Researcher: An arginine on one of the target's helices stands out at this site, with the binder engaging both its charged tip and its backbone. The target is 2-phospho-L-lactate guanylyltransferase from Alphaproteobacteria, and the design is a helical minibinder of 83 residues.

Target sequence: MIRPTLVVMVKEPRAGRVKTRLGRDISQTAAAWWFRHQCTRLLRRLDDPRWHLFLAVSPDRAGLTSRKWPAHLPRLPQGQGDLGDRMARIFRSLPGPTAIIGADIPGIQPDHIARAFRALGQNDAVFGPAHDGGYWLIGLKHTPPATLFQNTRWSTEHALTDTIATLPGKRIALIDTLRDVDTAADLPRIF

Starting binder: GNEDKLERMRDLLDSLREMADVYREEPSDEVHNSIMVTAKLIERAAKKMKDPSEEEKKERDEILKKASEVIKEHMEFVDELNQ

Co-folded model of the target and the binder:
């Protein structure tokens, strides 16, 4: 059995947001610290022998050299383009089965990931839906078709439906629906 | 198919070159690990090609040669830093 790969997309925080406006800059700073803490906890929690764990980093150079992420996890540069271009590049770089998640959903557990890979036993693709019409996970058994992500409306309630439409004729599984965290509401209580 | 493997090898070679350039500007264990893993992924993709045509063999071998040159230069640089 080929051991699958889980890829977590991580992003360096923007460095130039300090001091532009007092309230907004403080909130963005607190959000950046909370995000890094949650991402570190998530990566530790998902470091599981049932799969290989990779990071996909952005921007390429800053992400490749960042000391914020565990040194032992291999890193792939996300490259140029929109979210779809970056995810397609990740899928093409790995033999599969491969699943991609973002780092912004702290509720993801190992059993969610295990369920996703189990679904790829009988399906070509798997999605973890988010309540807002997007998805927190996309997994593929094999190399993606060239059509994947074409004309997907990112950052809209249509993202999941649009992405599925780019996989005609493929068997699709849906797994756990997870809720995005409202970071603005959570951050004041943490800091 | 074999074209999927070649496309993967091309993308991984581009990433390998970028990583080697980054390492030279800012050496780190993190980038070194990613270079070595990426090289292994290129090799695995090459080994998974089945019954490649002569054209496919030529490109596969060209990419492997280029990847080997990147790794050789990288390891020489690493050795130089440890002196």
């Amino acid at each position: 059995m080929i051991r699958p790969t889980l890829v977590v997309m991580v992003k360096e925080p923007r460095a130039g947001r300090v001091k532009t406006r007092l309230g907004r800059d403080i909130s963005q700073t607190a959000a950046a610290w909370w995000f890094r803490h949650q991402c570190t906890r998530l990566l530790r929690r998902l470091d599981d022998p049932r799969w290989h764990l990779f990071l996909a980093v952005s921007p390429d150079r800053a992400g490749l050299t960042s000391r914020k992420w565990p040194a032992h996890l291999p890193r792939l540069p996300q490259g140029q383009g929109d979210l779809g271009d970056r995810m397609a590049r990740i899928f093409r770089s790995l033999p599969g089965p491969t699943a991609i998640i973002g780092a912004d959903i702290p509720g993801i557990q190992p059993d969610h990931i295990a369920r996703a890979f189990r679904a790829l036993g009988q399906n070509d693709a798997v999605f973890g839906p988010a309540h807002d019409g997007g998805y927190w996970l996309i997994g593929l058994k094999h190399t993606p078709p060239a059509t994947l992500f074409q004309n997907t409306r990112w950052s809209t309630e249509h993202a999941l439906t649009d992405t599925i439409a780019t996989l005609p004729g493929k068997r699709i599984a849906l797994i756990d629906t997870l809720r995005d965290v409202d970071t603005a509401a959570d951050l004041p209580r943490i800091f | 198919g074999n074209e999927d493997k070649l496309e993967r090898m091309r993308d991984l070679l581009d990433s390998l070159r970028e990583m080697a350039d980054v390492y030279r500007e800012e050496p780190s264990d993190e980038v070194h690990n990613s270079i070595m893993v990426t090289a292994k992924l290129i090799e695995r993709a090459a080994k998974k090609m089945k019954d490649p045509s002569e054209e496919e063999k030529k490109e596969r071998d060209e990419i492997l040669k280029k990847a080997s040159e990147v790794i050789k230069e990288h390891m020489e640089f690493v050795d130089e830093l440890n002196q």

How do they fit together?

Modeller: Every structure and binding outcome here is computed, and however reasonable it looks, none is measured. That arginine is target R92. On binder helix 1, E7 and D11 form salt bridges with it, while R8 hydrogen-bonds to its backbone and that of target L94. Further along, binder M19 and V22 rest against target L64. A loop leads into helix 2, where binder N33 and S34 hydrogen-bond to the backbone of target H72 and R75 respectively, and binder V37 and L41 lie against target F54.

Researcher: Take the best design so far as the parent in each trial. What does D4T do in binder helix 1?

Modeller: It is predicted to bind about as well as the parent, which stays. Threonine sits against target T143, as aspartate does. Nearby, binder E7 loses its packing and salt bridge with target R92, and the contacts don't explain why that carries no apparent cost.

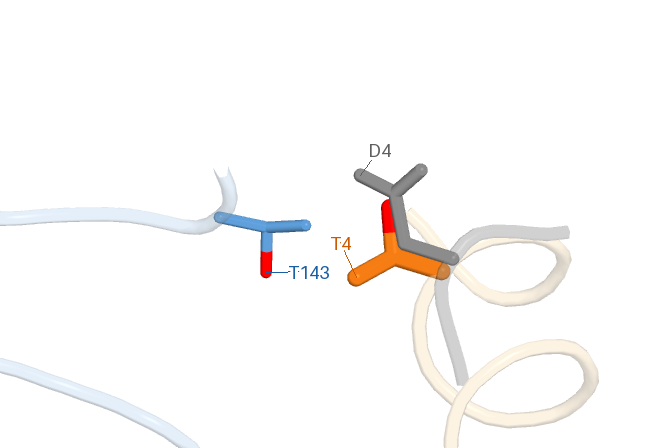
D4T beside target T143, with the old side chain in gray, the new one in orange and the target in blue. Each close-up shows one of several predicted models, with close polar atoms joined by dashes; only those that persist from model to model count as bonds in the text.

Researcher: What about E25R, at the other end of that helix?

Modeller: The variant is predicted to bind worse and is set aside. Binder E25 forms a salt bridge with target R61. With arginine there, the binder cannot be placed reliably, so its new contacts are unknown. A likely cause is that the replacement puts one positive charge opposite another, where there was attraction.

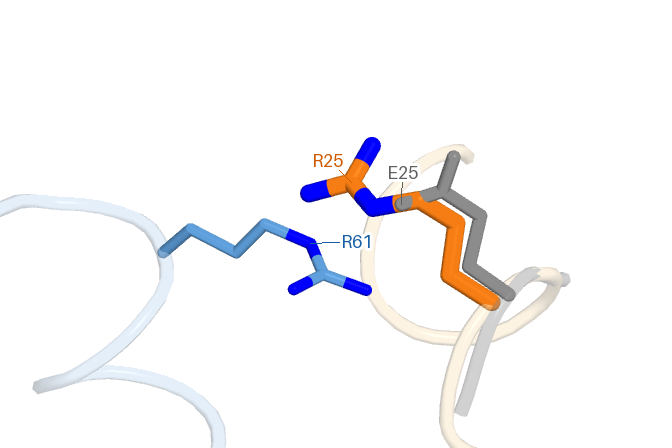
E25R overlaid on the parent's pose, with target R61.

Researcher: And L12N, midway along helix 1?

Modeller: This one is also predicted to bind worse, so leucine stays. Binder L12 lies against target S93, while the variant has no dependable pose to inspect. Asparagine is branched like leucine but smaller and polar, so it may be a poor substitute for snug nonpolar packing.

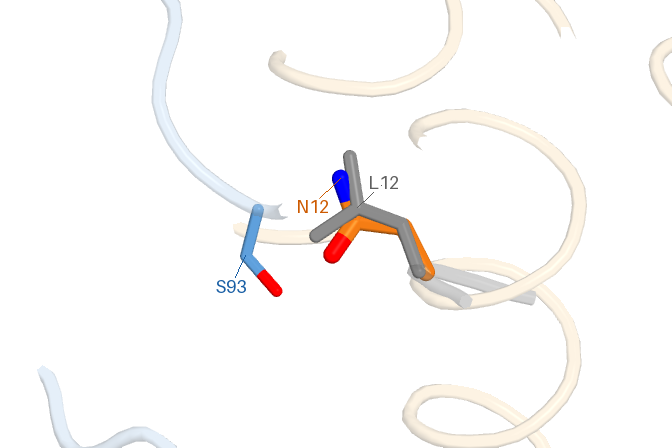
L12N superimposed on the parent's pose, beside target S93.

Researcher: How do G1S, at the binder's amino terminus, and N33H, in helix 2, fare together?

Modeller: The pair is predicted to bind better, and both replacements enter the parent. Neither glycine nor serine at position 1 keeps a contact with the target. Binder H33 retains asparagine's hydrogen bond to the backbone of target H72 and adds packing against H72 and P74. A ring that can also hydrogen-bond plausibly suits this spot, but the replacements come together, so the gain cannot be assigned to either alone.

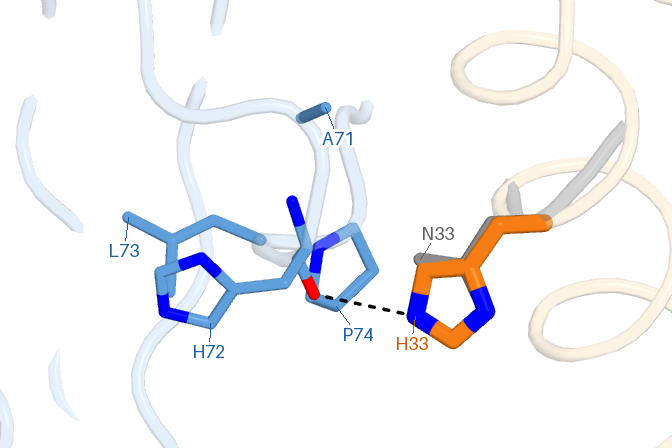
N33H with target A71, H72, L73 and P74.

Researcher: On that parent, what happens with L12M?

Modeller: It is predicted to bind far worse and is dropped. Leucine's contact with target S93 gives way to an arrangement too uncertain to read. Methionine is nonpolar, so polarity alone cannot account for both results at binder position 12. Leucine's particular shape may matter, either at the interface or within the binder's fold.

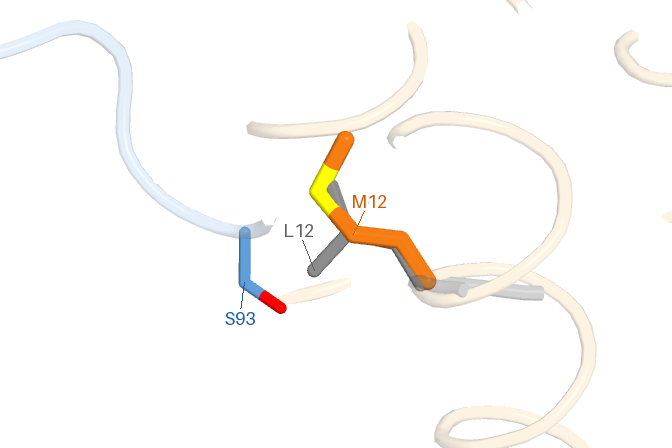
L12M placed on the parent's pose, next to target S93.

Researcher: What does E18D do in helix 1?

Modeller: With aspartate, the design is predicted to bind far worse, and the parent stands. Binder E18 rests against target D60 and P77, despite sharing a negative charge with D60. The variant yields no trustworthy pose. Aspartate keeps the charge but is a methylene shorter, so it may give up the packing that makes glutamate tolerable here.

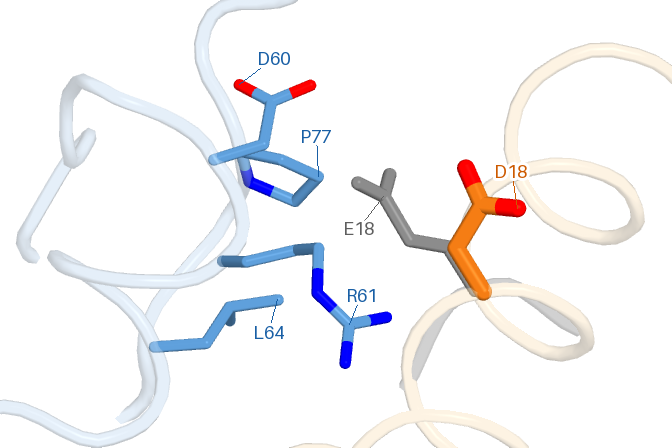
E18D with target D60, R61, L64 and P77.

Researcher: And D4A, near the start of helix 1?

Modeller: Predicted binding is essentially unchanged, and D4 remains. Alanine touches target T143, as aspartate and threonine do. That suggests this contact needs neither a charge nor a polar side chain.

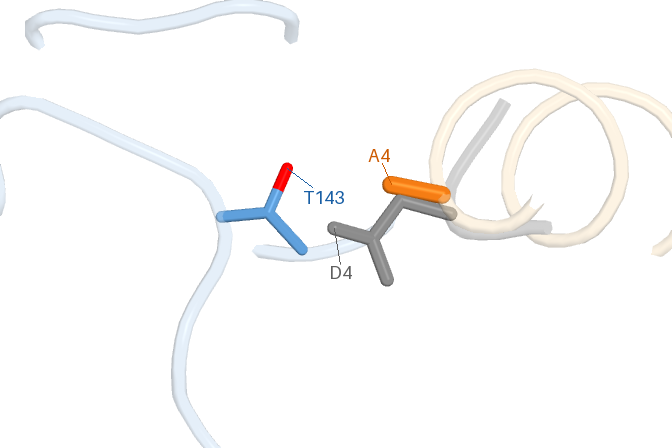
D4A next to target T143.

Researcher: What comes of E30Q, in helix 2?

Modeller: This variant is predicted to bind far better and becomes the parent. Binder Q30 keeps glutamate's packing against target A71 and R75, and adds hydrogen bonds to the backbone of target T65 and S66. The side chains are nearly the same size, but glutamine's amide can donate hydrogen bonds to backbone carbonyls, which a charged carboxylate cannot. That probably explains the gain, even though the neighbouring target arginine might seem to call for an acid.

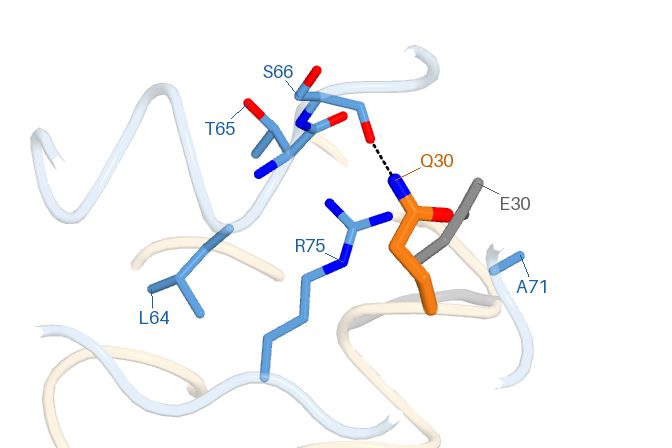
E30Q among target L64, T65, S66, A71 and R75.

Researcher: How about K40Q, further along helix 2?

Modeller: It is predicted to bind worse, so lysine is kept. Neither residue has a lasting contact with the target, which leaves the result unexplained by the interface. An effect on the binder's overall charge or helix stability is possible.

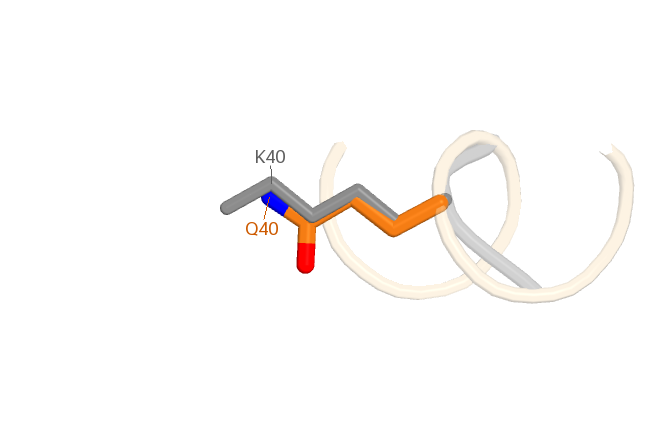
K40Q, with no target residue near enough to draw.

Researcher: What about D21Q in helix 1 combined with H33Y in helix 2?

Modeller: The combination is predicted to bind worse, and neither replacement is carried forward. Binder D21 only grazes target R61, and Q21 has no consistent contact. In this parent, binder H33 hydrogen-bonds to the backbone of target H72 and lies against P74. Tyrosine packs against both but loses the hydrogen bond. That loss is a reasonable suspect, although this trial cannot separate the replacements.

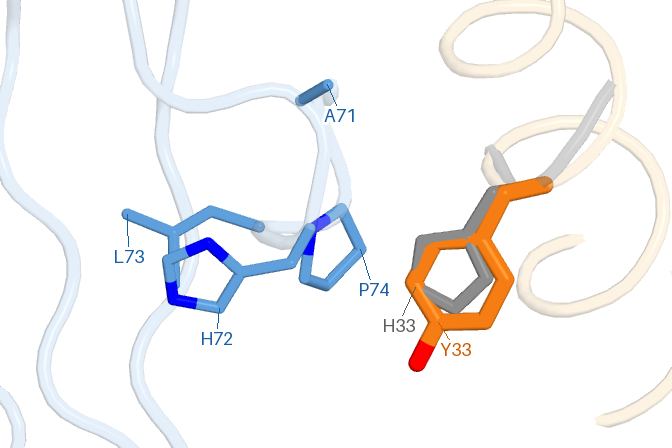
H33Y with target A71, H72, L73 and P74.

Researcher: What does S28L do, in the loop between helices 1 and 2?

Modeller: With leucine, the design is predicted to bind better, making it the new parent. Serine has no stable contact, whereas binder L28 reaches target T65. Other contacts shift too: binder E26 gains a salt bridge with target R67, while binder V31 loses its packing against target L64 and T65. The larger nonpolar side chain seems to offer a useful surface to the threonine, though the benefit may come from the rearrangement as a whole.

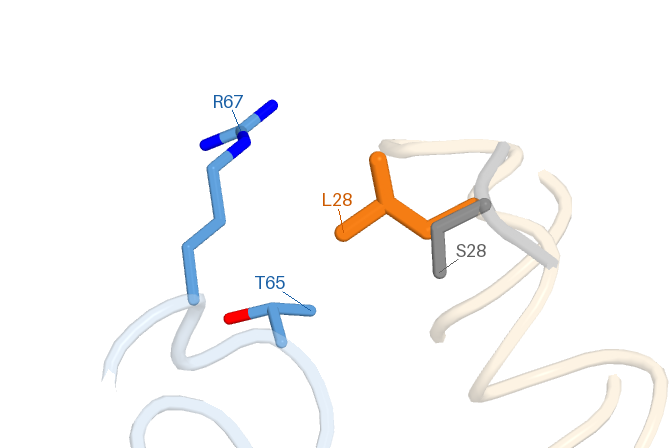
S28L beside target T65 and R67.

Researcher: And M19A, in helix 1?

Modeller: That variant is predicted to bind far worse, so methionine stays. Binder M19 nestles against target L64 and L76, while alanine just brushes L64. The salt bridge from binder E26 to target R67 also disappears. A methyl group is probably too short to cover this pair of leucines as a long, flexible, nonpolar side chain can.

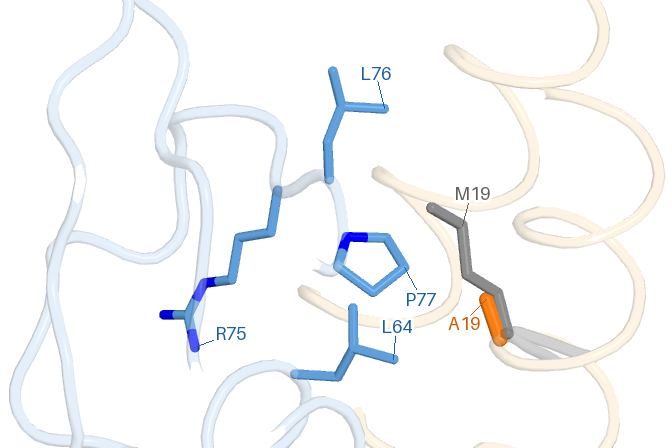
M19A with target L64, R75, L76 and P77.

Researcher: How does E18D fare now that the parent carries Q30 and L28?

Modeller: It is predicted to bind worse and is not adopted. Glutamate's packing against target D60 and P77 is gone, with aspartate making no persistent contact, and binder M19 loses touch with target L76. The penalty is less severe than on the earlier parent, but both trials fit the idea that this position needs glutamate's reach.

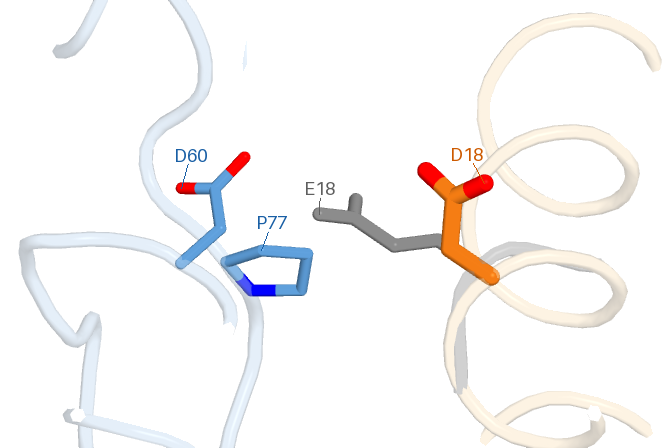
E18D beside target D60 and P77.

Researcher: And H33Y by itself?

Modeller: Alone, it gives a design predicted to bind worse, so histidine remains. Tyrosine again lies against target H72 and P74 without histidine's hydrogen bond to the H72 backbone. On this parent, then, the penalty needs no help from D21Q. Ring packing apparently does not make up for a well-placed polar atom.

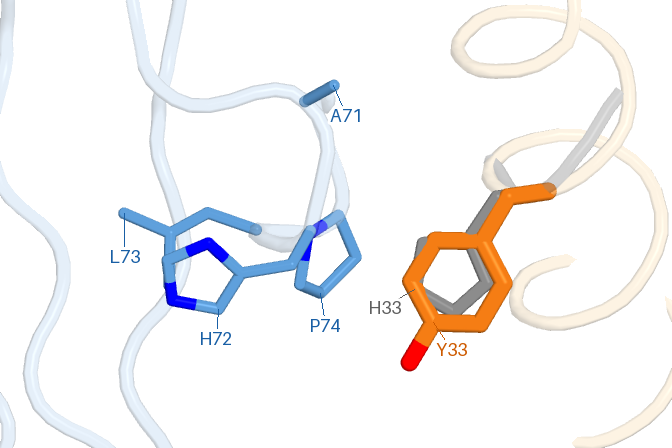
H33Y alongside target A71, H72, L73 and P74.

Researcher: What about E59Q, in helix 3?

Modeller: It is predicted to bind much like the parent, which is retained. Neither side chain holds a contact with the target. Binder E26 loses its salt bridge with target R67, which suggests that this bridge contributes little and is unlikely to be the main reason for the S28L or M19A outcomes.

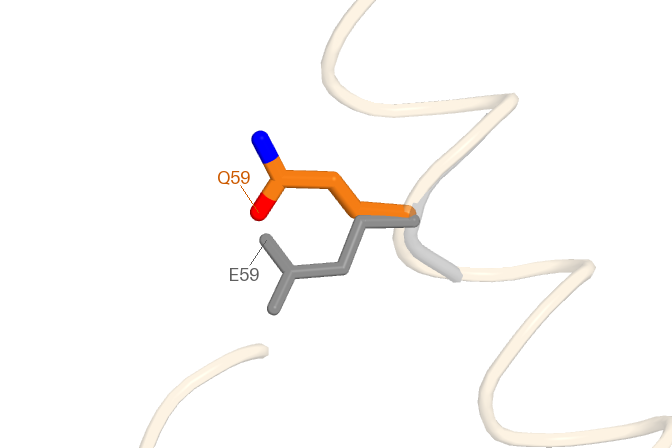
E59Q, with no target residue close enough to show.

Researcher: Which design comes out best overall?

Modeller: The one carrying G1S, S28L, E30Q and N33H. It is predicted to bind far better than the starting binder, and its interface is modelled with confidence.

Final binder: SNEDKLERMRDLLDSLREMADVYREEPLDQVHHSIMVTAKLIERAAKKMKDPSEEEKKERDEILKKASEVIKEHMEFVDELNQ

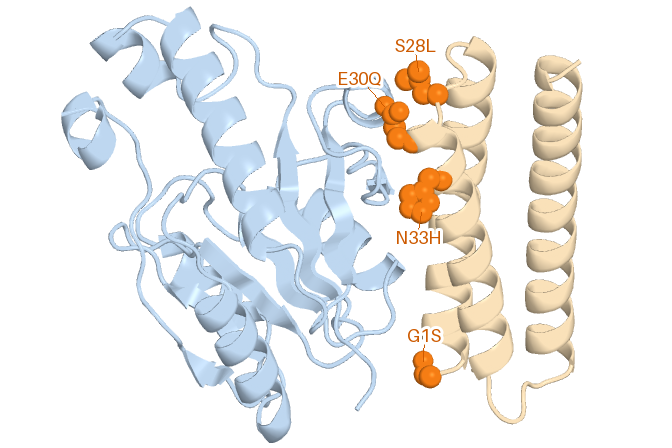
The whole final complex, with the target in pale blue, the binder in pale orange and the side chains that differ from the start as orange spheres.

Researcher: So what does this target want from a binder?

Modeller: Along binder helix 1, the predictions favor side chains with the shape and length to pack: leucine at 12 against target S93, glutamate at 18 reaching target D60 and P77, and methionine at 19 across target L64 and L76. They also favor an acid at 25, facing target R61. In the binder's loop, they prefer leucine at 28 against target T65. On helix 2, they reward hydrogen bonds to the target's backbone, from glutamine at 30 to T65 and S66, and from histidine at 33 to H72.

Binder E7, R8 and D11 around target R92, and binder V37 and L41 on target F54, also form part of the modelled interface, though no trial replaces them. Binder positions 4 and 59 tolerate the replacements tried. The predictions argue against shortening 18 or 19, reversing the charge at 25, putting asparagine or methionine at 12, or placing tyrosine at 33. They also favor lysine over glutamine at 40, even without a steady contact to the target.